Nanobody design against ribosomal protein L23

The target was bacterial L23, a protein of the large (50S) ribosomal subunit. The site took in its N-terminal stretch, a strand and a helical segment further along the chain, and a short helix leading into the C-terminal tail.

Target sequence: MILLKPIITEKSHQATSRGVFTFAVLPLASKSQIRQEVETLFKVNVLKITTRRAHLTPKKTGSRRLEGTAKVGKYARVQLKAGQTISLFDLKEKA

Starting nanobody, 113 residues: DVQLQASGGGSVQAGGSLRLSCVASQNEMGYMPNGWYRQVPGSQRERVALIWVAFMSAAGSVEGRFTISRDNAKNSIYLQMNNLKPEDSAVYYCRAGPHVIYWGQGTQVTVSS

Co-folded model of the target and the binder:
């Protein structure tokens, strides 16, 4: 599984109204691997993928400051075919 | 089809704890439980906690009080609810599936002051 988590921030949530869904992915994941997994898992059609490196904020404990300060990660912005969505990003659903 | 069985609800005094469980009848990725939602009459279901692969999160209103976890061997997810407040009273539902959405039957949580 190369999709590590959905990125749900105010900006990324707003982008879902434009058909763009953002994931944290394995740093070595290729665009082809990301497309394949997203299309297979969510049964959608991916039009475009952009990726970027990102520094993930390290978890900080007040009395334990021994590990490295930053993790290097990768984000993928996934553009879907018009009208398609990934419900994992929905915060409210009707019954 | 998949069946989701939610349990663990009940009545508790404010400040108390409850642990909800949700078992899925199948363990394929499309049927894996991935979240807890709650609903009060007259409102939409709102997500309380999400679990995806190793990622876990809780909604801001319950952050620090509610924890989601998973046991893959039992094909189950759990919601540990601590320091319960009357505003947490609701029917709680578990949800499965990344594509086709499956809902468990709700379990009532009632918190009295």
């Amino acid at each position: 599984m190369i999709l590590l988590k959905p990125i749900i921030t105010e900006k990324s949530h707003q982008a879902t109204s434009r058909g763009v869904f953002t994931f944290a992915v394995l740093p070595l994941a290729s665009k082809s691997q990301i497309r394949q997994e997203v299309e297979t898992l969510f049964k959608v059609n991916v039009l475009k993928i952009t990726t970027r490196r990102a520094h993930l904020t390290p978890k900080k404990t007040g009395s334990r400051r021994l590990e490295g300060t930053a993790k290097v990660g990768k984000y993928a912005r996934v553009q879907l075919k018009a009208g398609q969505t990934i419900s994992l990003f929905d915060l409210k659903e009707k019954a | 089809d998949v069946q989701l069985q939610a349990s663990g609800g009940g009545s508790v005094q404010a400040g108390g704890s409850l642990r909800l469980s949700c078992v899925a009848s199948q363990n394929e990725m499309g049927y894996m439980p991935n979240g807890w939602y709650r609903q009060v009459p007259g409102s939409q279901r709102e997500r309380v906690a999400l679990i995806w692969v190793a990622f876990m999160s809780a909604a801001g209103s319950v952050e620090g009080r509610f924890t989601i976890s998973r046991d893959n061997a039992k094909n189950s997810i759990y919601l540990q609810m601590n320091n319960l407040k009357p505003e947490d009273s609701a029917v709680y539902y578990c949800r499965a599936g990344p594509h086709v959405i499956y809902w468990g039957q709700g379990t009532q949580v009632t918190v009295s002051s």

All structures and binding outcomes here were computed, and none was tested by experiment. Residues are numbered sequentially along each chain, without an antibody scheme. Each trial altered the best design so far, called the template, and was compared with it. The first template was the starting nanobody, which could not be placed reliably on the target.

Trial 1. With p.Met29Phe + p.Arg95Tyr, the binder was predicted to bind more loosely. Aromatic rings replaced a flexible methionine in CDR1 and a positive charge in CDR3. Neither design had a dependable placement, so contacts could not explain the loss, and the template was kept.

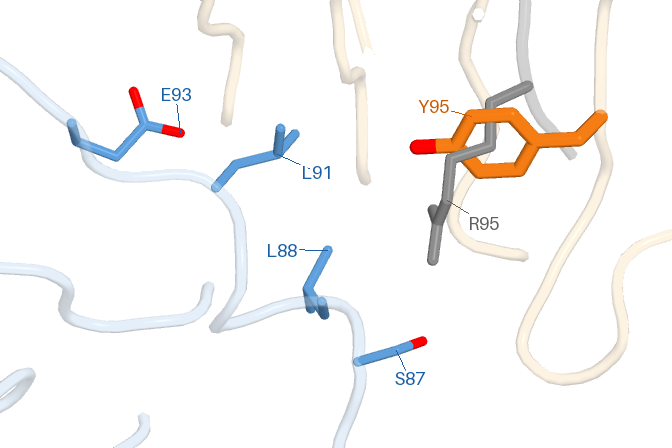
The p.Arg95Tyr change, with the old side chain in gray, the new one in orange, and target Ser87, Leu88, Leu91 and Glu93 in blue. These views use one predicted model apiece and draw its polar contacts as dashes; only those that persist from model to model count as bonds in the text.

Trial 2. The predicted outcome of p.Ile101Leu for engagement of the target was a loss. This CDR3 change preserved size and hydrophobicity and only moved the branch point of the side chain. The binding mode stayed uncertain, and isoleucine was retained.

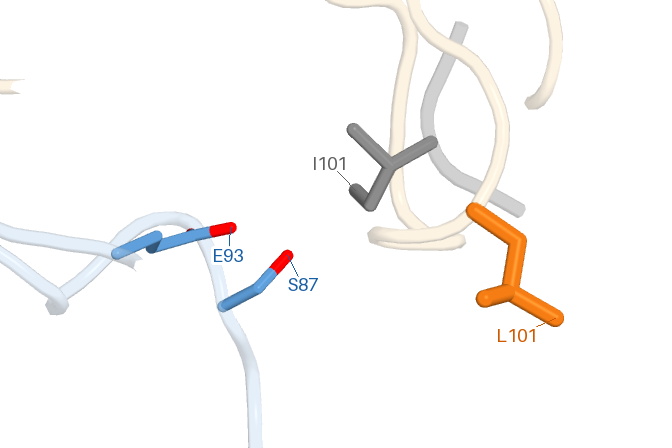
The p.Ile101Leu change, shown with target Ser87 and Glu93.

Trial 3. The p.Trp52Met change hurt predicted binding and was dropped. In CDR2, a broad, rigid ring system gave way to a narrow, flexible chain. The loss of aromatic surface may have mattered, but neither model was firm enough to show where.

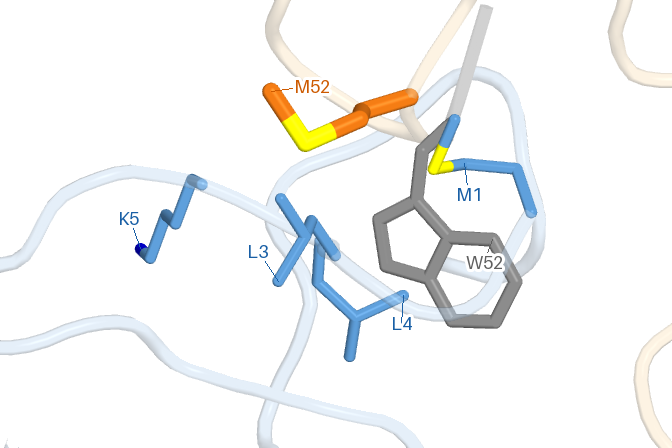
The p.Trp52Met change, with the old binder laid onto the new pose, and target Met1, Leu3, Leu4 and Lys5.

Trial 4. Against the template, p.Arg95Ile + p.Pro98Met was predicted to give a poorer binder. CDR3 lost both a charge and the backbone restraint of proline. Without a trustworthy arrangement of the two chains, the effects could not be traced, and both changes were discarded.

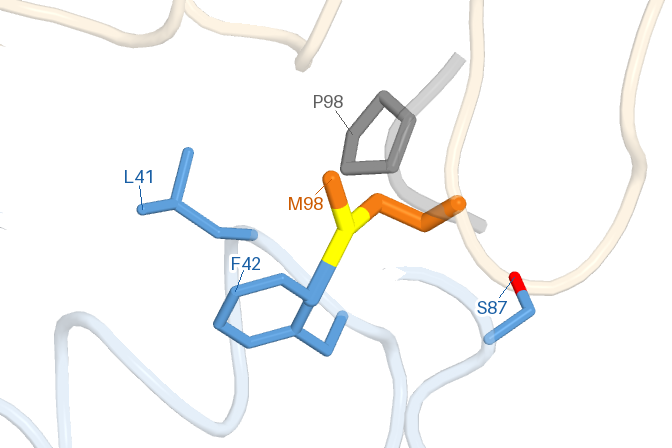
The p.Pro98Met change, shown with target Leu41, Phe42 and Ser87.

Trial 5. Benchmarked against the template, the p.Ile101Phe variant ranked lower for predicted binding and was set aside. Like leucine, the larger aromatic side chain failed to improve on isoleucine at this CDR3 position. There were still no reliable contacts to interpret.

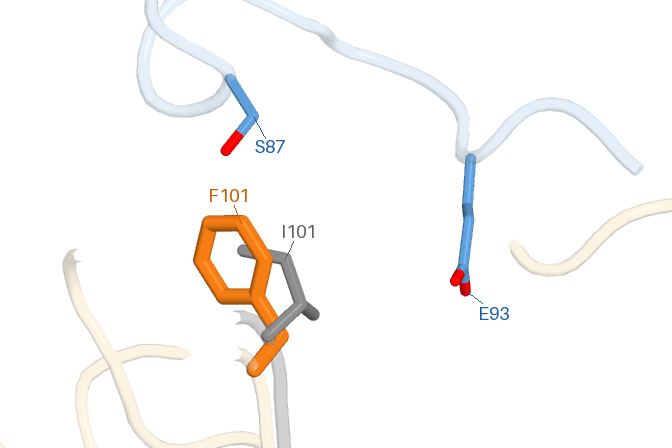
The p.Ile101Phe change, shown with target Ser87 and Glu93.

Trial 6. For p.Trp52Met + p.Val53Arg, the computed verdict was an impaired binder. Adding a long, positive side chain next door in CDR2 did not make up for replacing the tryptophan. The placement remained unresolved, and neither change was kept.

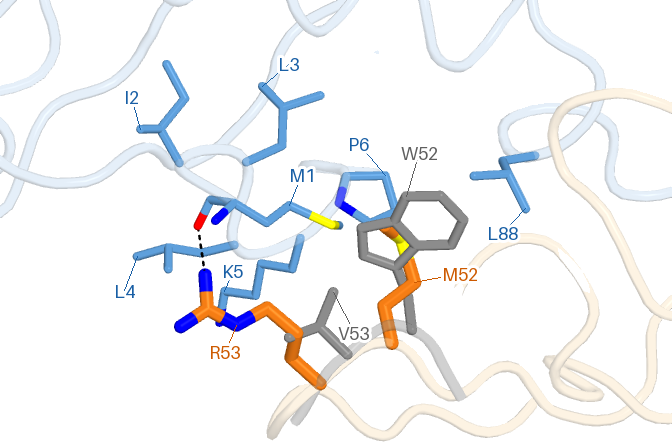
The p.Trp52Met + p.Val53Arg changes, shown with target Met1 through Pro6 and Leu88.

Trial 7. With p.Met29Leu, the binder was predicted to bind about as before. Exchanging one medium-sized hydrophobic residue for another in CDR1 did not settle the binding mode. The starting nanobody remained the template.

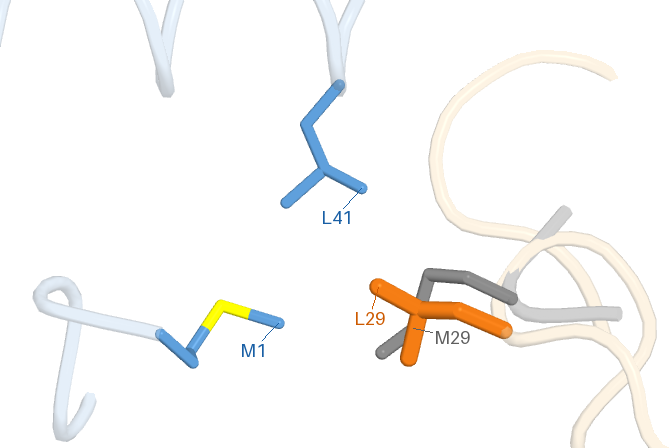
The p.Met29Leu change, shown with target Met1 and Leu41.

Trial 8. The predicted outcome of p.Val53Arg + p.Gly97Trp was an improvement, and the binder now took a well-defined position. In CDR2, Arg53 lay against target Met1 and hydrogen-bonded to the backbone of target Leu3. In CDR3, Trp97 rested on target Ser87 and Leu88, with a hydrogen bond to the serine. Both side chains offered more reach than their predecessors and could donate hydrogen bonds, so they plausibly anchored the binder near both ends of the target chain. Neither was tested alone, and the pair entered the template.

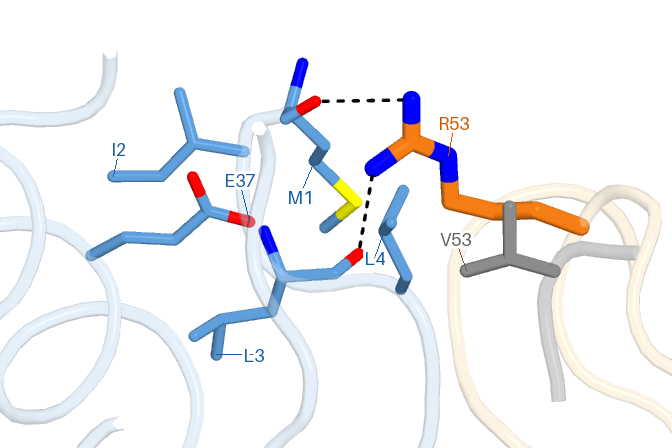
The p.Val53Arg change, shown with target Met1, Ile2, Leu3, Leu4 and Glu37.

Trial 9. The p.Arg53Tyr + p.Trp97Glu changes hurt predicted binding and were not kept. Tyr53 still touched target Met1 but lacked the bond to the Leu3 backbone, while Glu97 kept the contacts with target Ser87 and Leu88. Elsewhere, binder Met32, Pro33 and Tyr37 lost packing against target Leu41, Leu88 and Glu93, respectively. New contacts, including hydrogen bonds from binder Arg47 and Arg95 to the target backbone, apparently did not compensate.

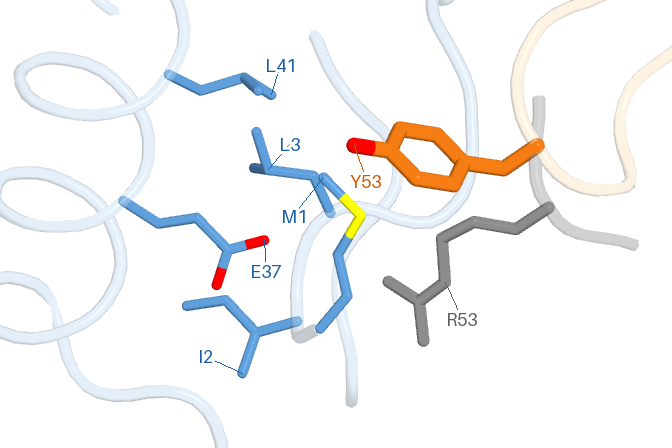
The p.Arg53Tyr change, shown with target Met1, Leu3, Glu37 and Leu41.

Trial 10. Against the template, p.Met32Tyr was predicted to give a better binder and was carried forward. This CDR1 residue leaned on target Leu41 both before and after. In addition, binder Tyr31 now reached that leucine, and binder Pro98 reached target Lys43. A flat, stiffer ring may have covered the leucine better than methionine did and helped seat the neighboring residues.

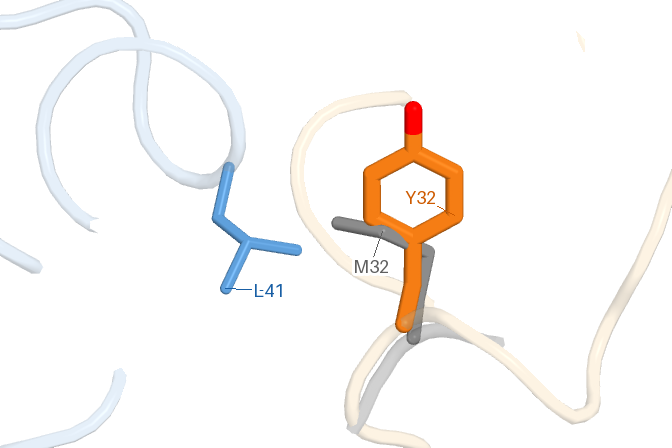
The p.Met32Tyr change, shown with target Leu41.

Trial 11. Benchmarked against the template, p.Tyr31His + p.Arg53Phe ranked far lower for predicted binding and was rejected. In the template, Tyr31 touched target Met1 and Leu41, while Arg53 touched Met1, bonded to the Leu3 backbone and formed a salt bridge with target Glu37. The variant could no longer be placed with confidence. Phenylalanine could supply neither polar interaction, a plausible cause, although the smaller, more polar histidine may also have contributed.

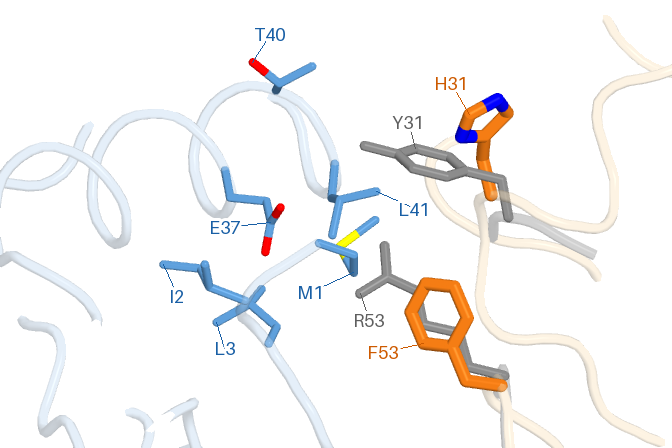
The p.Tyr31His + p.Arg53Phe changes, shown with target Met1, Leu3, Glu37 and Leu41.

Trial 12. For p.Tyr31Phe + p.Pro98Asp, the computed verdict was an impaired binder. Phe31 kept target Leu41 but lost Met1. Pro98 had rested against target Leu41, Phe42 and Lys43, whereas Asp98 made no lasting contact, and binder His99 picked up Lys43. A carboxylate probably suited this largely hydrophobic patch poorly, but its effect could not be separated from the loss of the tyrosine hydroxyl. The template stood.

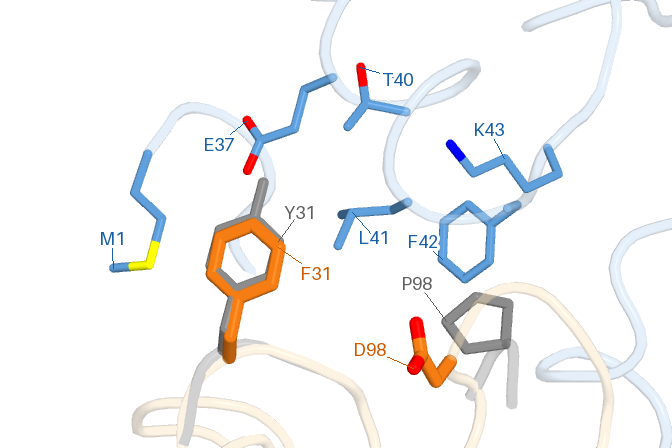
The p.Tyr31Phe + p.Pro98Asp changes, shown with target Met1, Leu41, Phe42 and Lys43.

Trial 13. With p.Trp97Ser, the binder was predicted to bind more loosely. Serine maintained none of the tryptophan's contacts with target Ser87 and Leu88. Binder His99 gained target Lys43, but Tyr31 lost target Met1, and framework Arg45 and Arg47 lost their backbone hydrogen bonds to target Glu93 and Leu91. This suggested that a side chain long enough to reach the short helix also steadied the hold on the tail. Trp97 stayed.

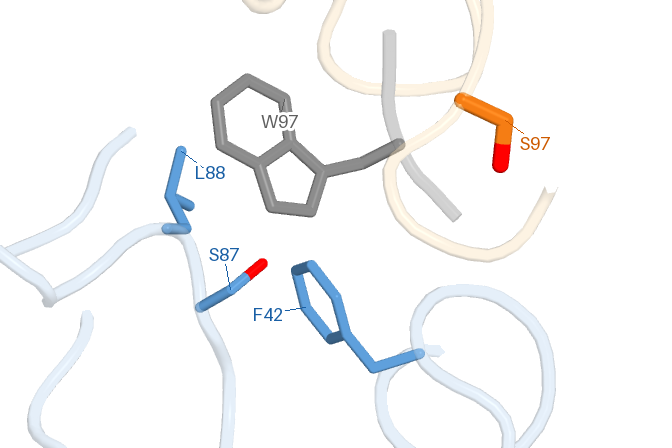
The p.Trp97Ser change, shown with target Phe42, Ser87 and Leu88.

Trial 14. The predicted outcome of p.Glu28Leu + p.Pro98Ala was an improvement, and both changes joined the template. Position 28 in CDR1 had no persistent target contact in either form. Ala98 only grazed target Leu41, giving up the proline's wider packing, and binder Trp52 lost its contact with that leucine. In return, binder Tyr37 hydrogen-bonded to the backbone of target Asp90, and binder Arg95 met target Glu93. A less restrained CDR3 may have allowed a better fit to the tail, though an indirect effect of Leu28 was also possible.

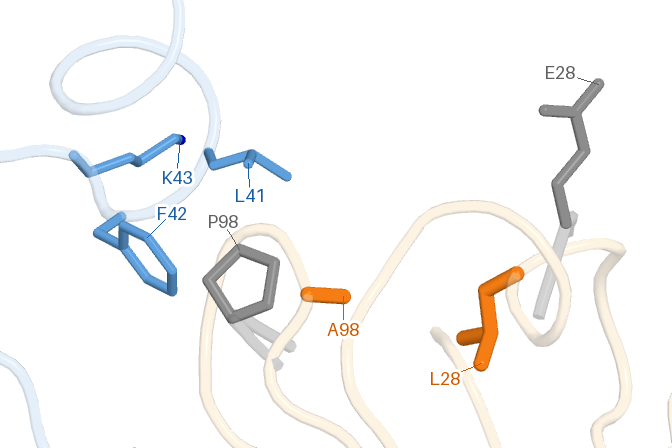
The p.Glu28Leu + p.Pro98Ala changes, shown with target Leu41, Phe42 and Lys43.

Trial 15. The p.Phe55Tyr + p.His99Gly changes hurt predicted binding severely and were dropped. In CDR2, Tyr55 lay against target Lys5 and Pro6 as phenylalanine had. In CDR3, Gly99 only brushed target Lys43, where histidine had packed. Binder Trp52 and Trp97 gained hydrophobic contacts, but Tyr37 lost its bond to target Asp90, and framework Gln44 left target Lys92 and Glu93. Reduced contact with the tail may have caused the drop; this trial alone could not assign it to either change.

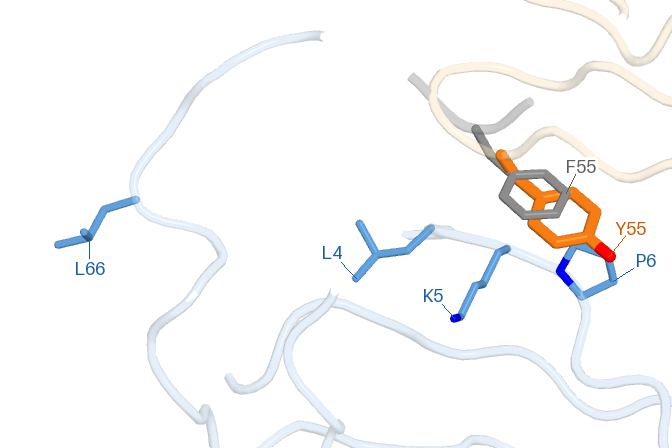
The p.Phe55Tyr change in the double variant, shown with target Leu4, Lys5, Pro6 and Leu66.

Trial 16. Against the template, p.Trp52Phe was predicted to give a poorer binder. Tryptophan had spanned target Leu3 through Pro6, along with Phe23, Phe42 and Leu88. Phenylalanine kept Leu3 through Lys5 and added Leu41 but lost the rest, and the bond from binder Tyr37 to target Asp90 also went. The smaller ring seemed unable to fill this hydrophobic patch, consistent with the earlier methionine results. Trp52 was retained.

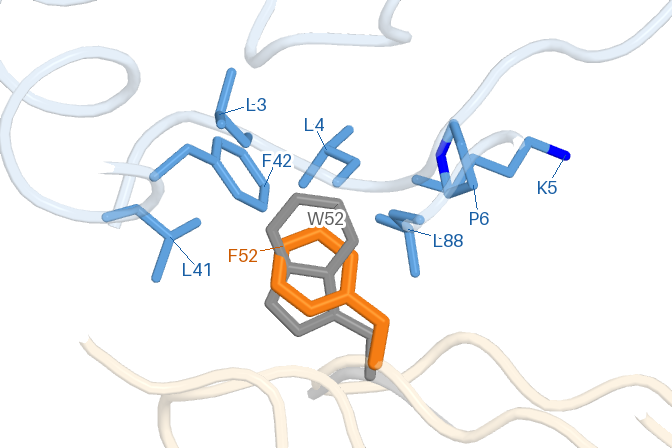
The p.Trp52Phe change, shown with target Leu3 through Pro6, Leu41, Phe42 and Leu88.

Trial 17. Benchmarked against the template, p.Phe55Tyr alone ranked far lower for predicted binding and was rejected. The ring still met target Lys5 and Pro6, but binder Leu50 lost Pro6, Tyr37 lost its bond to target Asp90, and Trp52 gained target Leu41. An added hydroxyl was thus enough for a large loss without any change to His99. It may have been hard to accommodate and shifted the binder, although the ring's own contacts did not show why.

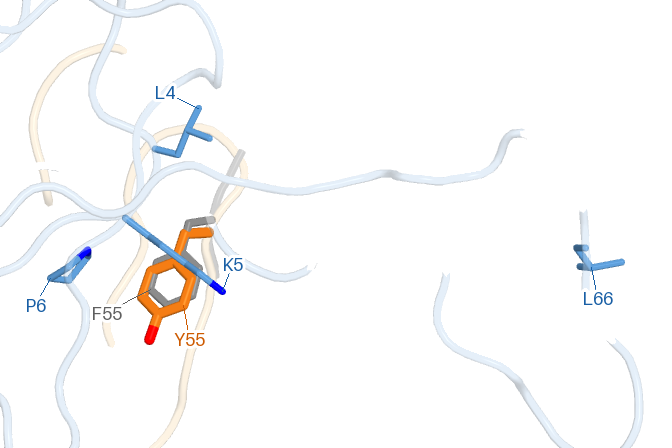
The p.Phe55Tyr change alone, shown with target Leu4, Lys5, Pro6 and Leu66.

Trial 18. For p.Ala98Asn, the computed verdict was a greatly impaired binder, so alanine stayed. Its light touch on target Leu41 disappeared, which seemed too little to explain the drop. Further away, binder Tyr37, Gln44 and Leu50 lost contacts with target Asp90, Glu93 and Pro6, respectively, while Trp52 again gained Leu41. The larger, polar asparagine may have reshaped CDR3 and altered the seating of the whole binder.

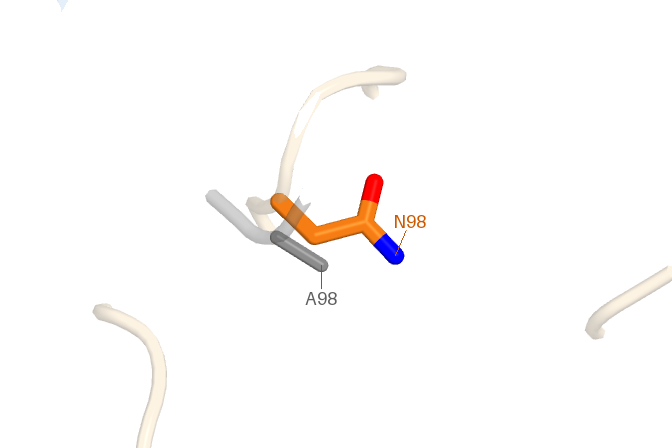
The p.Ala98Asn change, with no target residue near enough to be drawn.

Trial 19. With p.Ile101Ala, the binder was predicted to bind more tightly, and the change was adopted. Both side chains only skimmed target Ser87, and the gains lay elsewhere. Binder His99 formed a hydrogen bond to the backbone of target Thr40 and a backbone-to-backbone bond with Leu41, while binder Arg45 reached target Ala95. Less bulk may have let CDR3 settle against the helix. That reading fitted the losses with leucine and phenylalanine, though those came on an earlier template.

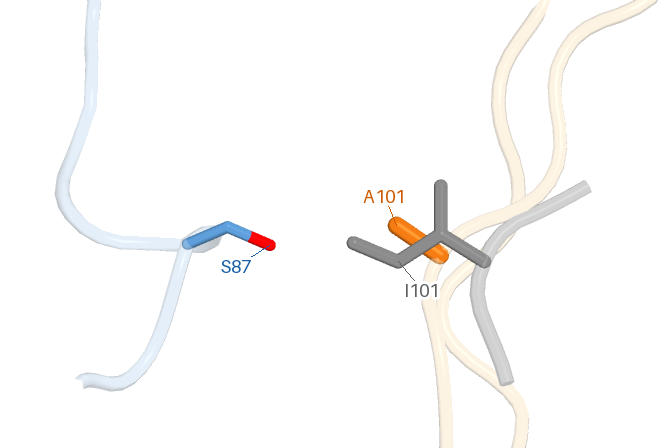
The p.Ile101Ala change, shown with target Ser87.

The best design overall came from trial 19 and carried p.Glu28Leu + p.Met32Tyr + p.Val53Arg + p.Gly97Trp + p.Pro98Ala + p.Ile101Ala. It ranked far above the starting nanobody for predicted binding, and its interface was modelled with confidence.

Final sequence: DVQLQASGGGSVQAGGSLRLSCVASQNLMGYYPNGWYRQVPGSQRERVALIWRAFMSAAGSVEGRFTISRDNAKNSIYLQMNNLKPEDSAVYYCRAWAHVAYWGQGTQVTVSS

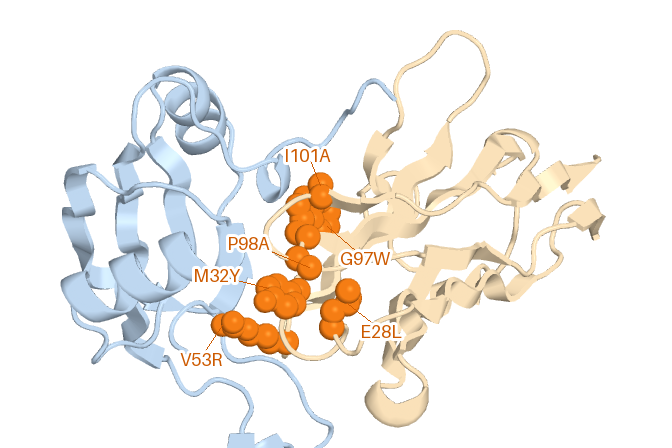
The whole final complex, with the target in pale blue, the binder in pale orange, and side chains that differ from the start as orange spheres.

Against this target, the predictions favored large aromatic side chains on the hydrophobic surface, supported by hydrogen bonds to the target backbone. In CDR2, that meant Trp52 across the N-terminal stretch and target Phe23, Phe42 and Leu88, with nonpolar Leu50 and Phe55 at target Pro6. Position 53 appeared to suit a long, positive hydrogen-bond donor able to reach both target Leu3 and Glu37. In CDR1, Tyr31 and Tyr32 covered target Leu41. In CDR3, the favored combination was bulky Trp97 on target Ser87 and Leu88, His99 bonded to the helix backbone, and small alanines at 98 and 101.

The predictions also favored preserving the hold of framework Tyr37, Gln44, Arg45 and Arg47 on the target's tail, where binder Arg95 added a salt bridge to Glu93. Several poorer variants lost some of these framework contacts after changes made only in the CDRs. The changes to avoid, by prediction, were smaller side chains at 52 or 97, tyrosine at 55 and asparagine at 98. Aromatic residues at 53, aspartate at 98 and replacements of Arg95 were also disfavored, with less certainty because each was tried only alongside another change.